A nanobody against a RelE/StbE family toxin

The surface we are looking at lies on a type II toxin-antitoxin mRNA interferase toxin of the RelE/StbE family, from Leptolyngbyaceae. The binder, a nanobody, covers a patch of helix and neighbouring strand where hydrophobic side chains sit among charged ones. All structures and effects on binding here are computed, and none has been tested by experiment.

Target sequence: MAYRVEFKTEALAEIERLSPTNQERVLRKIRWLGDHFEQLTPQALTGNLSGLFKLRIGDYRSLYSFNDETELITIHRIGHRSGIYL

Starting nanobody: DVQLQASGGGSVQAGGSLRLSCVASQNISRFQLLGWYRQVPGSQRERVALIISIFPNYAGSVEGRFTISRDNAKNSIYLQMNNLKPEDSAVYYCRAKGRNDYWGQGTQVTVSS

The two are predicted to dock like this:
């Protein structure tokens, strides 16, 4: 069963600043996440990011949350792995 | 080069509805971002509703009242606007962004109280 995906305003701005090639890569992987989420083990974050999960997209990461009752994934952040956890 | 033709604007009373259309001169399936922005004179253009890949996304001020959709066979993007309010009055622009970034000419929406 596919999960629906929504983007917070910050994540939208981050997508728009990516190169066209990286936008395509990131959005393709996020679509894959929604399509396969029931079969995945989400990779939890810890510390001040507790409650969020990460999706790896090459050198980029997407930070997300999810709600299994509504079958919804919420994308909070998108950015390069070197800076996204700060 | 892609041409976007926006239409469907007009004047309505508060609580009314309008349906905006945007027709592209080329196949819209190749764009990662499709949607609608609006602008009032003296303000920056603001997001109203986008389709990002296959996912709709709405500004908080219009969620529940506006619905974005697309018809790839007609190369068209639509915005159904229900329960319109005076603060929805603006020029509405459609956008198609992929490798390049294209904008329509705009269509005026005026909502009177």
């Amino acid at each position: 069963m596919a999960y629906r995906v929504e983007f917070k305003t910050e994540a939208l701005a981050e997508i728009e600043r990516l190169s066209p090639t990286n936008q395509e890569r990131v959005l393709r992987k996020i679509r894959w996440l929604g399509d396969h989420f029931e079969q995945l083990t989400p990779q939890a974050l810890t510390g001040n990011l507790s409650g969020l999960f990460k999706l790896r997209i090459g050198d980029y990461r997407s930070l997300y949350s999810f709600n299994d009752e509504t079958e919804l994934i919420t994308i909070h952040r998108i950015g390069h792995r070197s800076g996204i956890y700060l | 080069d892609v041409q976007l033709q926006a239409s469907g604007g007009g004047s309505v009373q508060a609580g009314g509805s309008l349906r905006l259309s945007c027709v592209a001169s080329q196949n819209i399936s190749r764009f990662q971002l499709l949607g609608w922005y609006r602008q009032v004179p003296g303000s920056q253009r603001e997001r109203v509703a986008l389709i990002i890949s296959i996912f709709p996304n709405y500004a908080g001020s219009v969620e529940g009242r506006f619905t974005i959709s697309r018809d790839n066979a007609k190369n068209s993007i639509y915005l159904q606007m229900n329960n319109l309010k005076p603060e929805d009055s603006a020029v509405y622009y459609c956008r198609a962004k992929g490798r390049n970034d294209y904008w329509g000419q705009g269509t005026q929406v005026t909502v009177s109280s």

Numbering runs sequentially along each chain, with no antibody scheme. At the start, the binder's CDR2 lies across the target's V5, F7, L12, L27 and R31, while R95 in its CDR3 forms a salt bridge with target E16. A script chooses the mutations, always in the binder, and each variant is compared with the best design so far, the incumbent.

1. On this prediction, I52L/F55I would make binding weaker. Both sit in CDR2, where I52 rests against target F7, L12 and L27, and F55 against V5, F7 and R31. The variant has no reliable placement. Both replacements are hydrophobic, so shape and size may matter too.

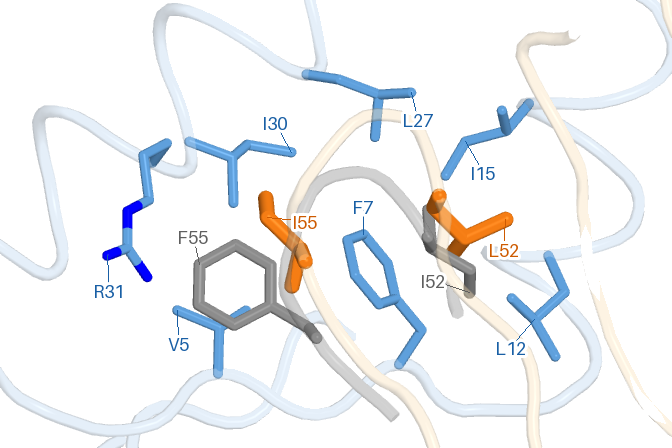
I52L and F55I near target V5, F7, L12, L27 and R31, with old side chains gray, new ones orange and target residues blue. Only one of the repeated predictions is pictured each time, with dashes for its possible hydrogen bonds; the text follows the consensus of the predictions, so the two can differ.

2. Next comes I52N/S53Y, and predicted binding deteriorates. The model cannot settle on a complex. Asparagine brings a polar amide to a hydrophobic patch, while tyrosine adds bulk where CDR2's S53 only grazes target L27 and R31. Either could be responsible.

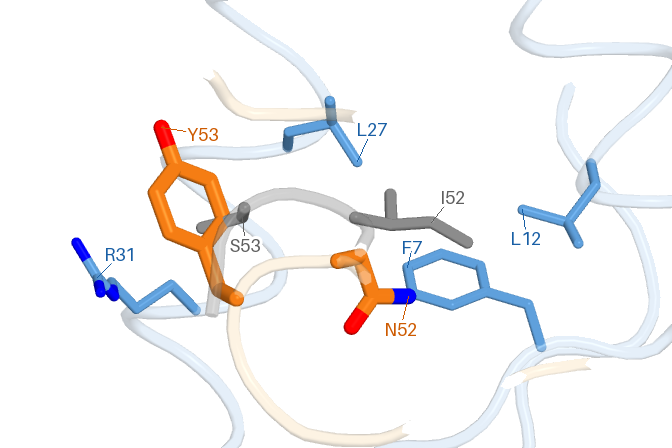
I52N and S53Y beside target F7, L12, L27 and R31.

3. Against the target, Q32N/N57D is expected to make a worse binder. In the incumbent, Q32 of CDR1 leans on target L27, and N57 of CDR2 hydrogen-bonds to the backbone of target F7. The variant's position is uncertain. Aspartate lacks asparagine's donor group and adds a charge, which may be the difficulty.

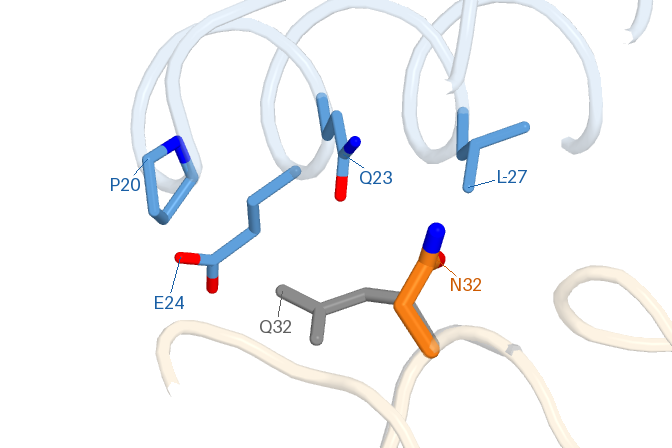
Q32N near target P20, Q23, E24 and L27, with the designs superimposed.

4. The N57R/G98A variant probably binds the target worse. It replaces the same backbone-bonding asparagine with a long, charged side chain, and adds a methyl group in CDR3 where G98 brushes target P20. No dependable arrangement emerges, so we cannot separate the two effects.

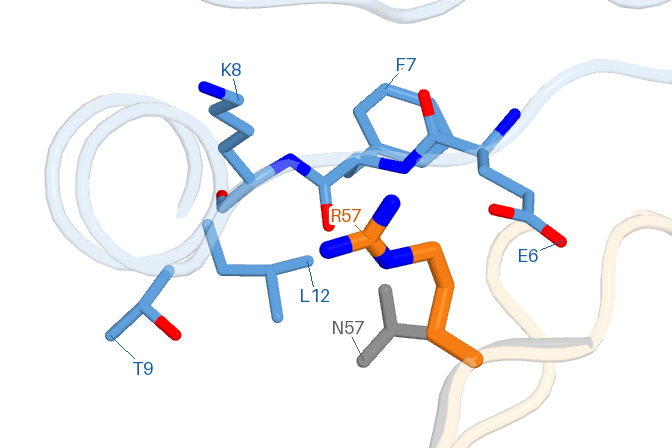
N57R near target E6, F7, K8, T9 and L12, with the designs superimposed.

5. After Q32N/G98E, the model gives the binder a gain in affinity, and this becomes the incumbent. N32 keeps the contact with target L27, and E98 lightly touches Q23 as well as P20. These small differences do not explain the gain. Since Q32N is acceptable here, suspicion in variant 3 falls more on N57D.

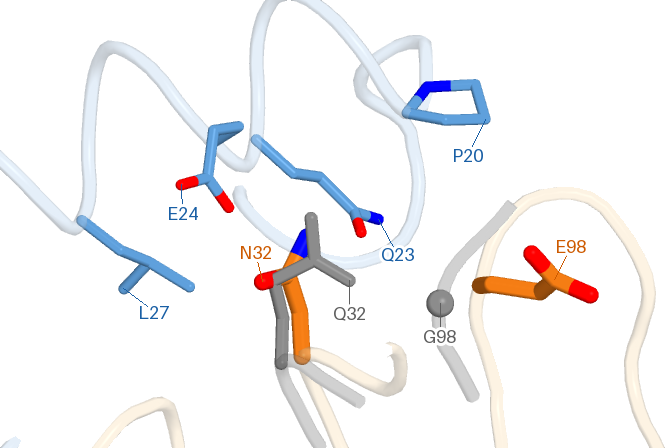
Q32N and G98E beside target P20, Q23, E24 and L27.

6. N32D/I54V would, by this prediction, weaken binding. In CDR2, V54 still meets target R31 as isoleucine did, but D32 only skims Q23 and L27, where asparagine sat firmly against L27. A negative charge may be unwelcome beside that leucine and the nearby target E24.

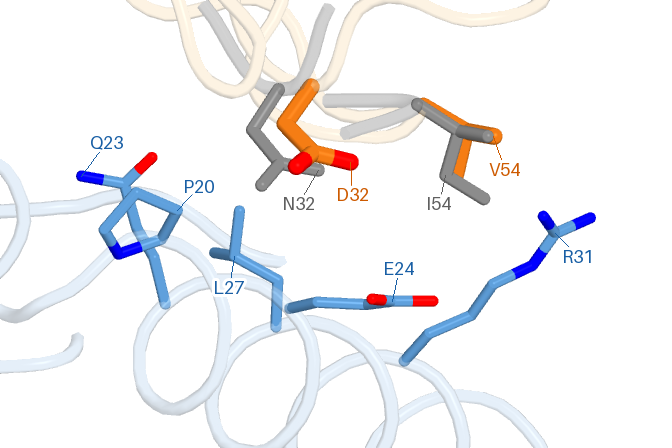
N32D and I54V with target P20, Q23, E24, L27 and R31.

7. With N32S/E98R, modelled binding deteriorates sharply, and the binder has no clear seat on the target. Serine may be too short to preserve the contact with target L27, while arginine reverses the charge near P20 and Q23.

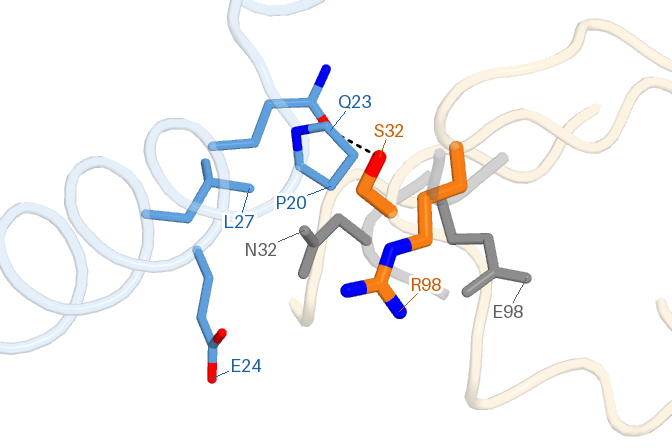
N32S and E98R near target P20, Q23, E24 and L27.

8. I54P/F55V makes for a much worse binder in the prediction, with no trustworthy pose. Both original residues contact target R31, and F55 also reaches V5 and F7. Proline constrains the CDR2 backbone, and valine probably cannot span what the ring covers.

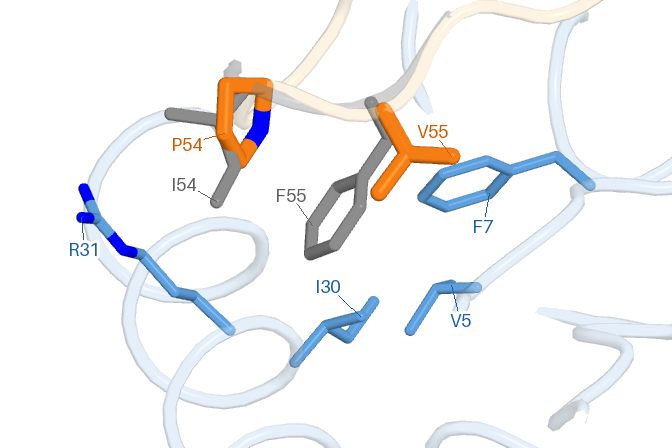
I54P and F55V near target V5, F7, I30 and R31, with the designs superimposed.

9. The N32K/F55T variant probably binds far worse. Lysine puts a charge by target L27, and threonine offers a small, partly polar side chain to V5 and F7. The complex is unresolved, and either change is a plausible cause.

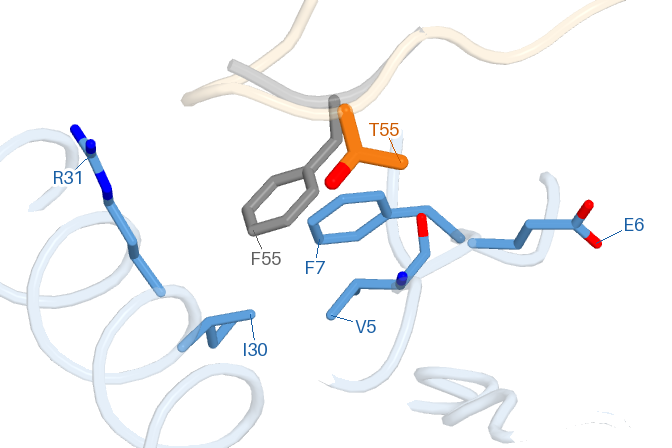
F55T near target V5, E6, F7, I30 and R31, with the designs superimposed.

10. After F55S/E98R, we expect a large loss in affinity relative to the incumbent. The model finds no convincing fit. Serine gives up nearly all the hydrophobic surface facing target V5 and F7, though the charge reversal in CDR3, shared with variant 7, may also contribute.

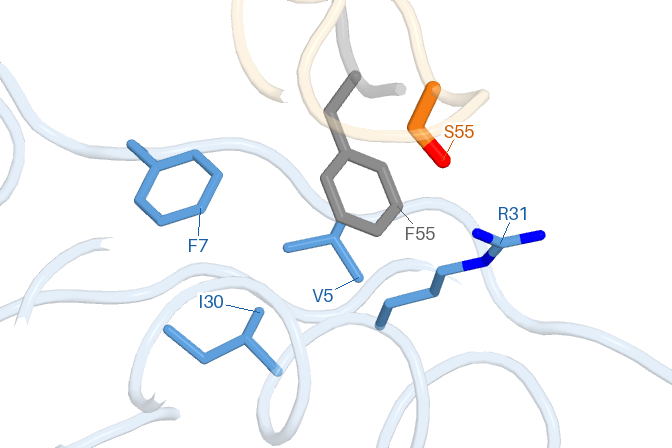
F55S beside target V5, F7, I30 and R31.

11. On this prediction, I52E/I54V would make binding much weaker, and the docking is uncertain. Valine keeps its contact with target R31 in variant 6, so glutamate is the likelier culprit. Burying a charge against target F7, L12 and L27 should be costly.

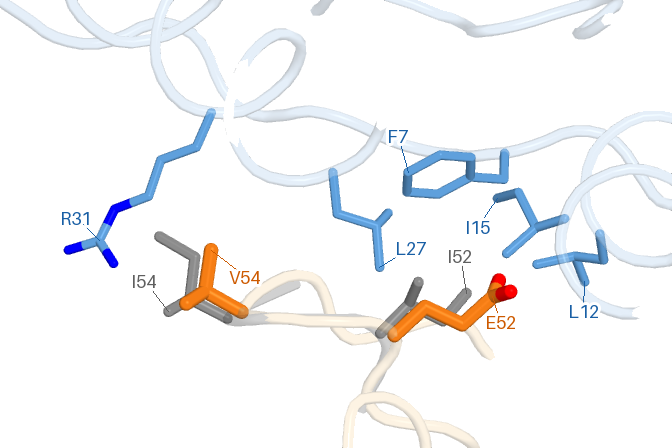
I52E and I54V near target F7, L12, I15, L27 and R31, with the designs superimposed.

12. Now F55R/E98V, where computed binding falls steeply. Arginine replaces the ring with a positive charge close to the target's own R31, and valine removes a polar group near Q23. Repulsion is a reasonable guess, but there is no credible complex in which to check it.

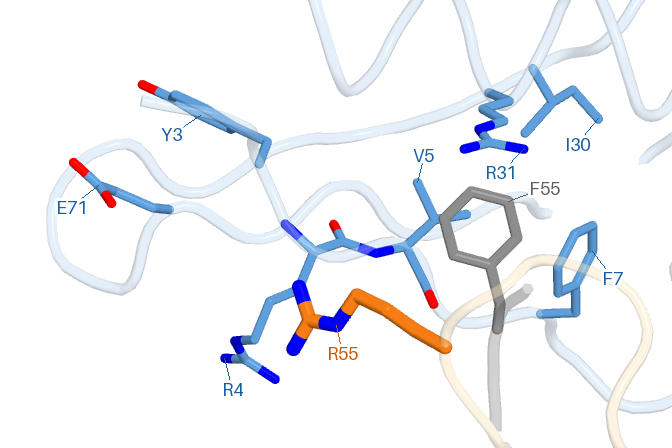
F55R near target Y3, R4, V5, F7, I30, R31 and E71, with the designs superimposed.

13. Against the target, N32R/I54V is predicted to make a far worse binder. Variant 6 also carries V54 and retains a defined pose, whereas this one does not. That points toward arginine, which may fit poorly in asparagine's place beside target L27.

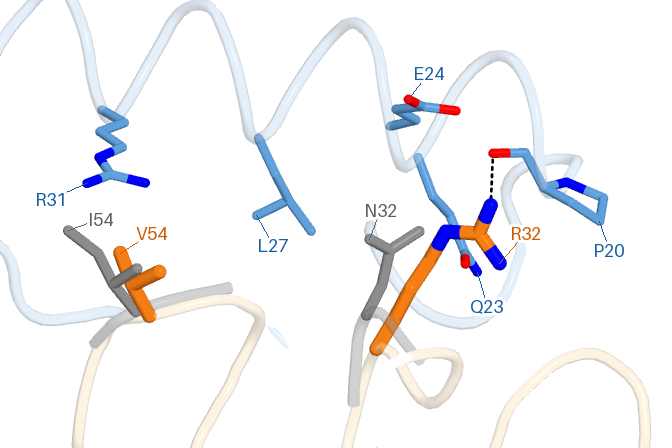
N32R and I54V with target P20, Q23, E24, L27 and R31.

14. The E98G/R99Y variant probably binds about equally well, so the incumbent stays. In CDR3, G98 has no lasting target contact, and Y99 lies against target P20 as arginine did. The binder's N32 gains a hydrogen bond to target Q23. Glutamate at 98 therefore seems dispensable, at least in this combination.

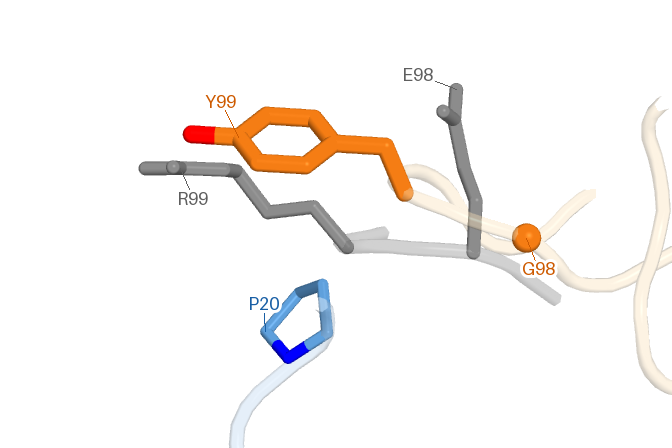
E98G and R99Y beside target P20.

15. After I52F/N57L, predicted affinity rises, and we have a new incumbent. The pose shifts. F52 now meets target I15, E16, Q23 and L27, while L57 trades the backbone hydrogen bond for contact with F7, L12, I15 and L27, much of it I52's former territory. Together they plausibly cover the hydrophobic patch more fully. The binder's framework R47 gains a salt bridge to target E16, although N32 and S53 leave target L27, and I54 loosens from R31.

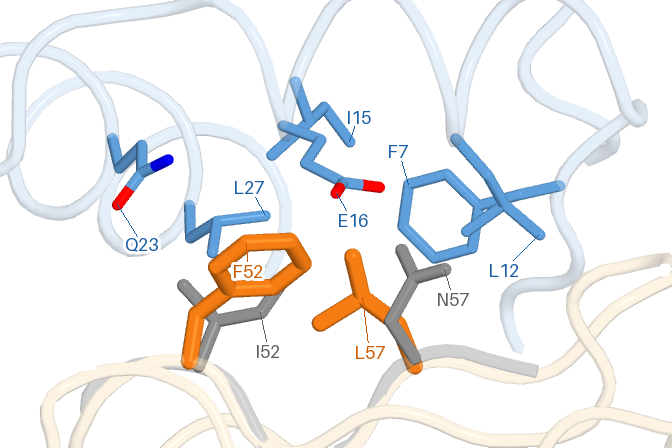
I52F and N57L with target F7, L12, I15, E16, Q23 and L27, the designs superimposed.

16. By the model's estimate, F52V/F55D would make binding much weaker. Both CDR2 rings go, including F55, which now lies along target E24, L27, R28 and R31. No reliable pose remains. Aspartate might seem to suit those arginines, but the pair of mutations probably sacrifices too much hydrophobic contact.

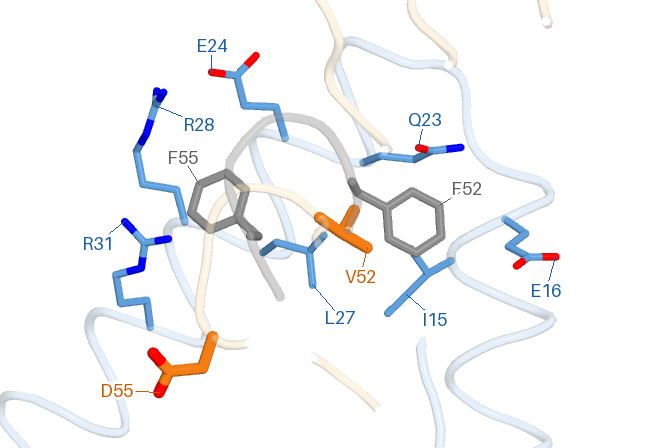
F52V and F55D near target I15, E16, Q23, E24, L27, R28 and R31.

17. With I54L/Y58G, predicted binding declines. L54 settles against target L27 and R28, where isoleucine only grazed R31. But CDR2's Y58 had a backbone-to-backbone hydrogen bond with target F7, and G58 keeps no stable contact. The binder moves, and F52 loses target E16 and Q23, despite new framework contacts with L12 and E16. Glycine can still make backbone bonds, so added flexibility may be to blame.

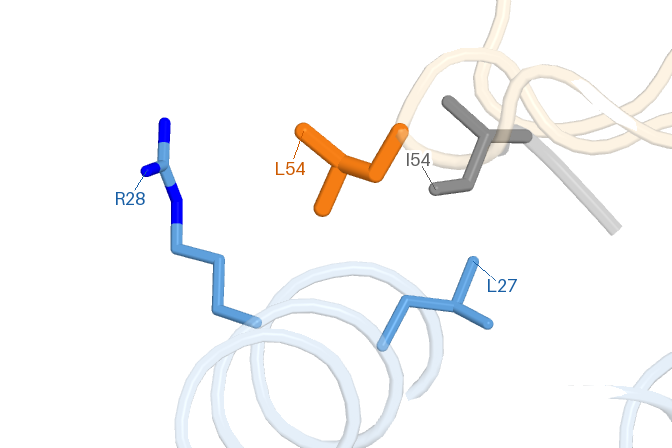
I54L beside target L27 and R28, with the designs superimposed.

18. F55Y/L57Q makes for a far worse binder, as modelled, and its placement is unclear. Tyrosine keeps the ring but adds a hydroxyl, while glutamine brings an amide to target F7, L12, I15 and L27. Added polarity may be the problem at either site.

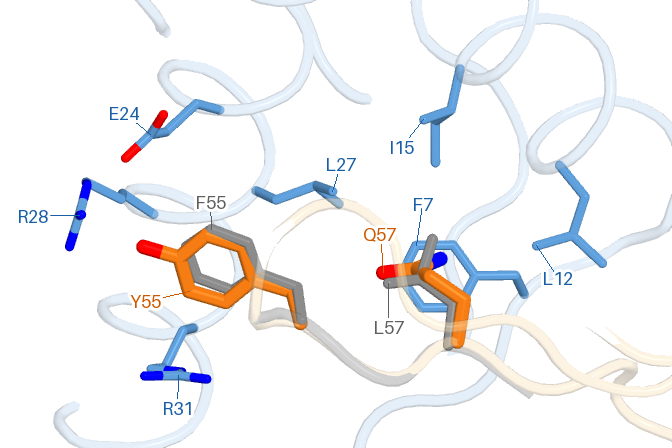
F55Y and L57Q near target F7, L12, I15, E24, L27, R28 and R31, with the designs superimposed.

19. The P56T/R99F variant probably binds far better, and it takes over as incumbent. In CDR2, P56 brushed target R31, and T56 makes no persistent contact. In CDR3, R99 had drifted out of steady contact, and F99 now rests on target P20, a natural partner for a ring. The pose shifts again: the binder's N32 hydrogen-bonds to target Q23 and the backbone of P20, and S53 to E24, while F55 leaves E24 and R28. The new ring may anchor CDR3, and removing proline may free CDR2, but neither change is tested alone.

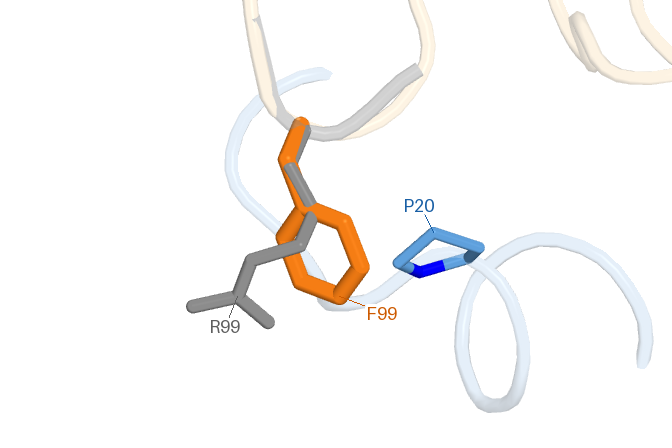
R99F beside target P20, with the designs superimposed.

The best design overall carries Q32N/I52F/P56T/N57L/G98E/R99F. It is predicted to bind far better than the start, and its interface is modelled with confidence.

Final nanobody: DVQLQASGGGSVQAGGSLRLSCVASQNISRFNLLGWYRQVPGSQRERVALIFSIFTLYAGSVEGRFTISRDNAKNSIYLQMNNLKPEDSAVYYCRAKEFNDYWGQGTQVTVSS

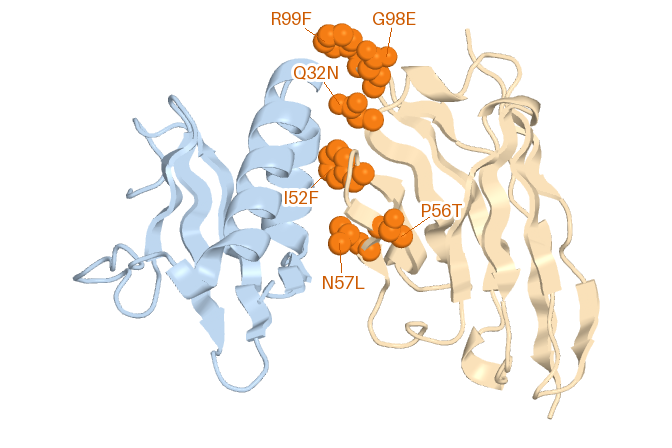
The final complex, with the target pale blue, the binder pale orange and side chains that differ from the start as orange spheres.

So what does this target want? The predictions favor a hydrophobic CDR2 at the centre. The binder's F52 covers target L12, I15, E16, Q23 and L27; F55 covers V5, F7, L27, I30 and R31; and L57 covers F7 and L12. Alongside them, I54 lies against target R28 and R31.

Around that centre, they favor small, neutral hydrogen-bonding side chains, N32 for the target's Q23 and P20 backbone and S53 for E24, together with a ring at binder position 99 over P20. Target E16 keeps its salt bridge with the binder's R95 and is flanked by L33 and K97.

The predictions argue against replacing the binder's F55, putting small or polar residues at 52, placing charges at 32 or 57, or using glycine at 58. Because mutations always come in pairs, these warnings are inferences, best supported where several variants agree.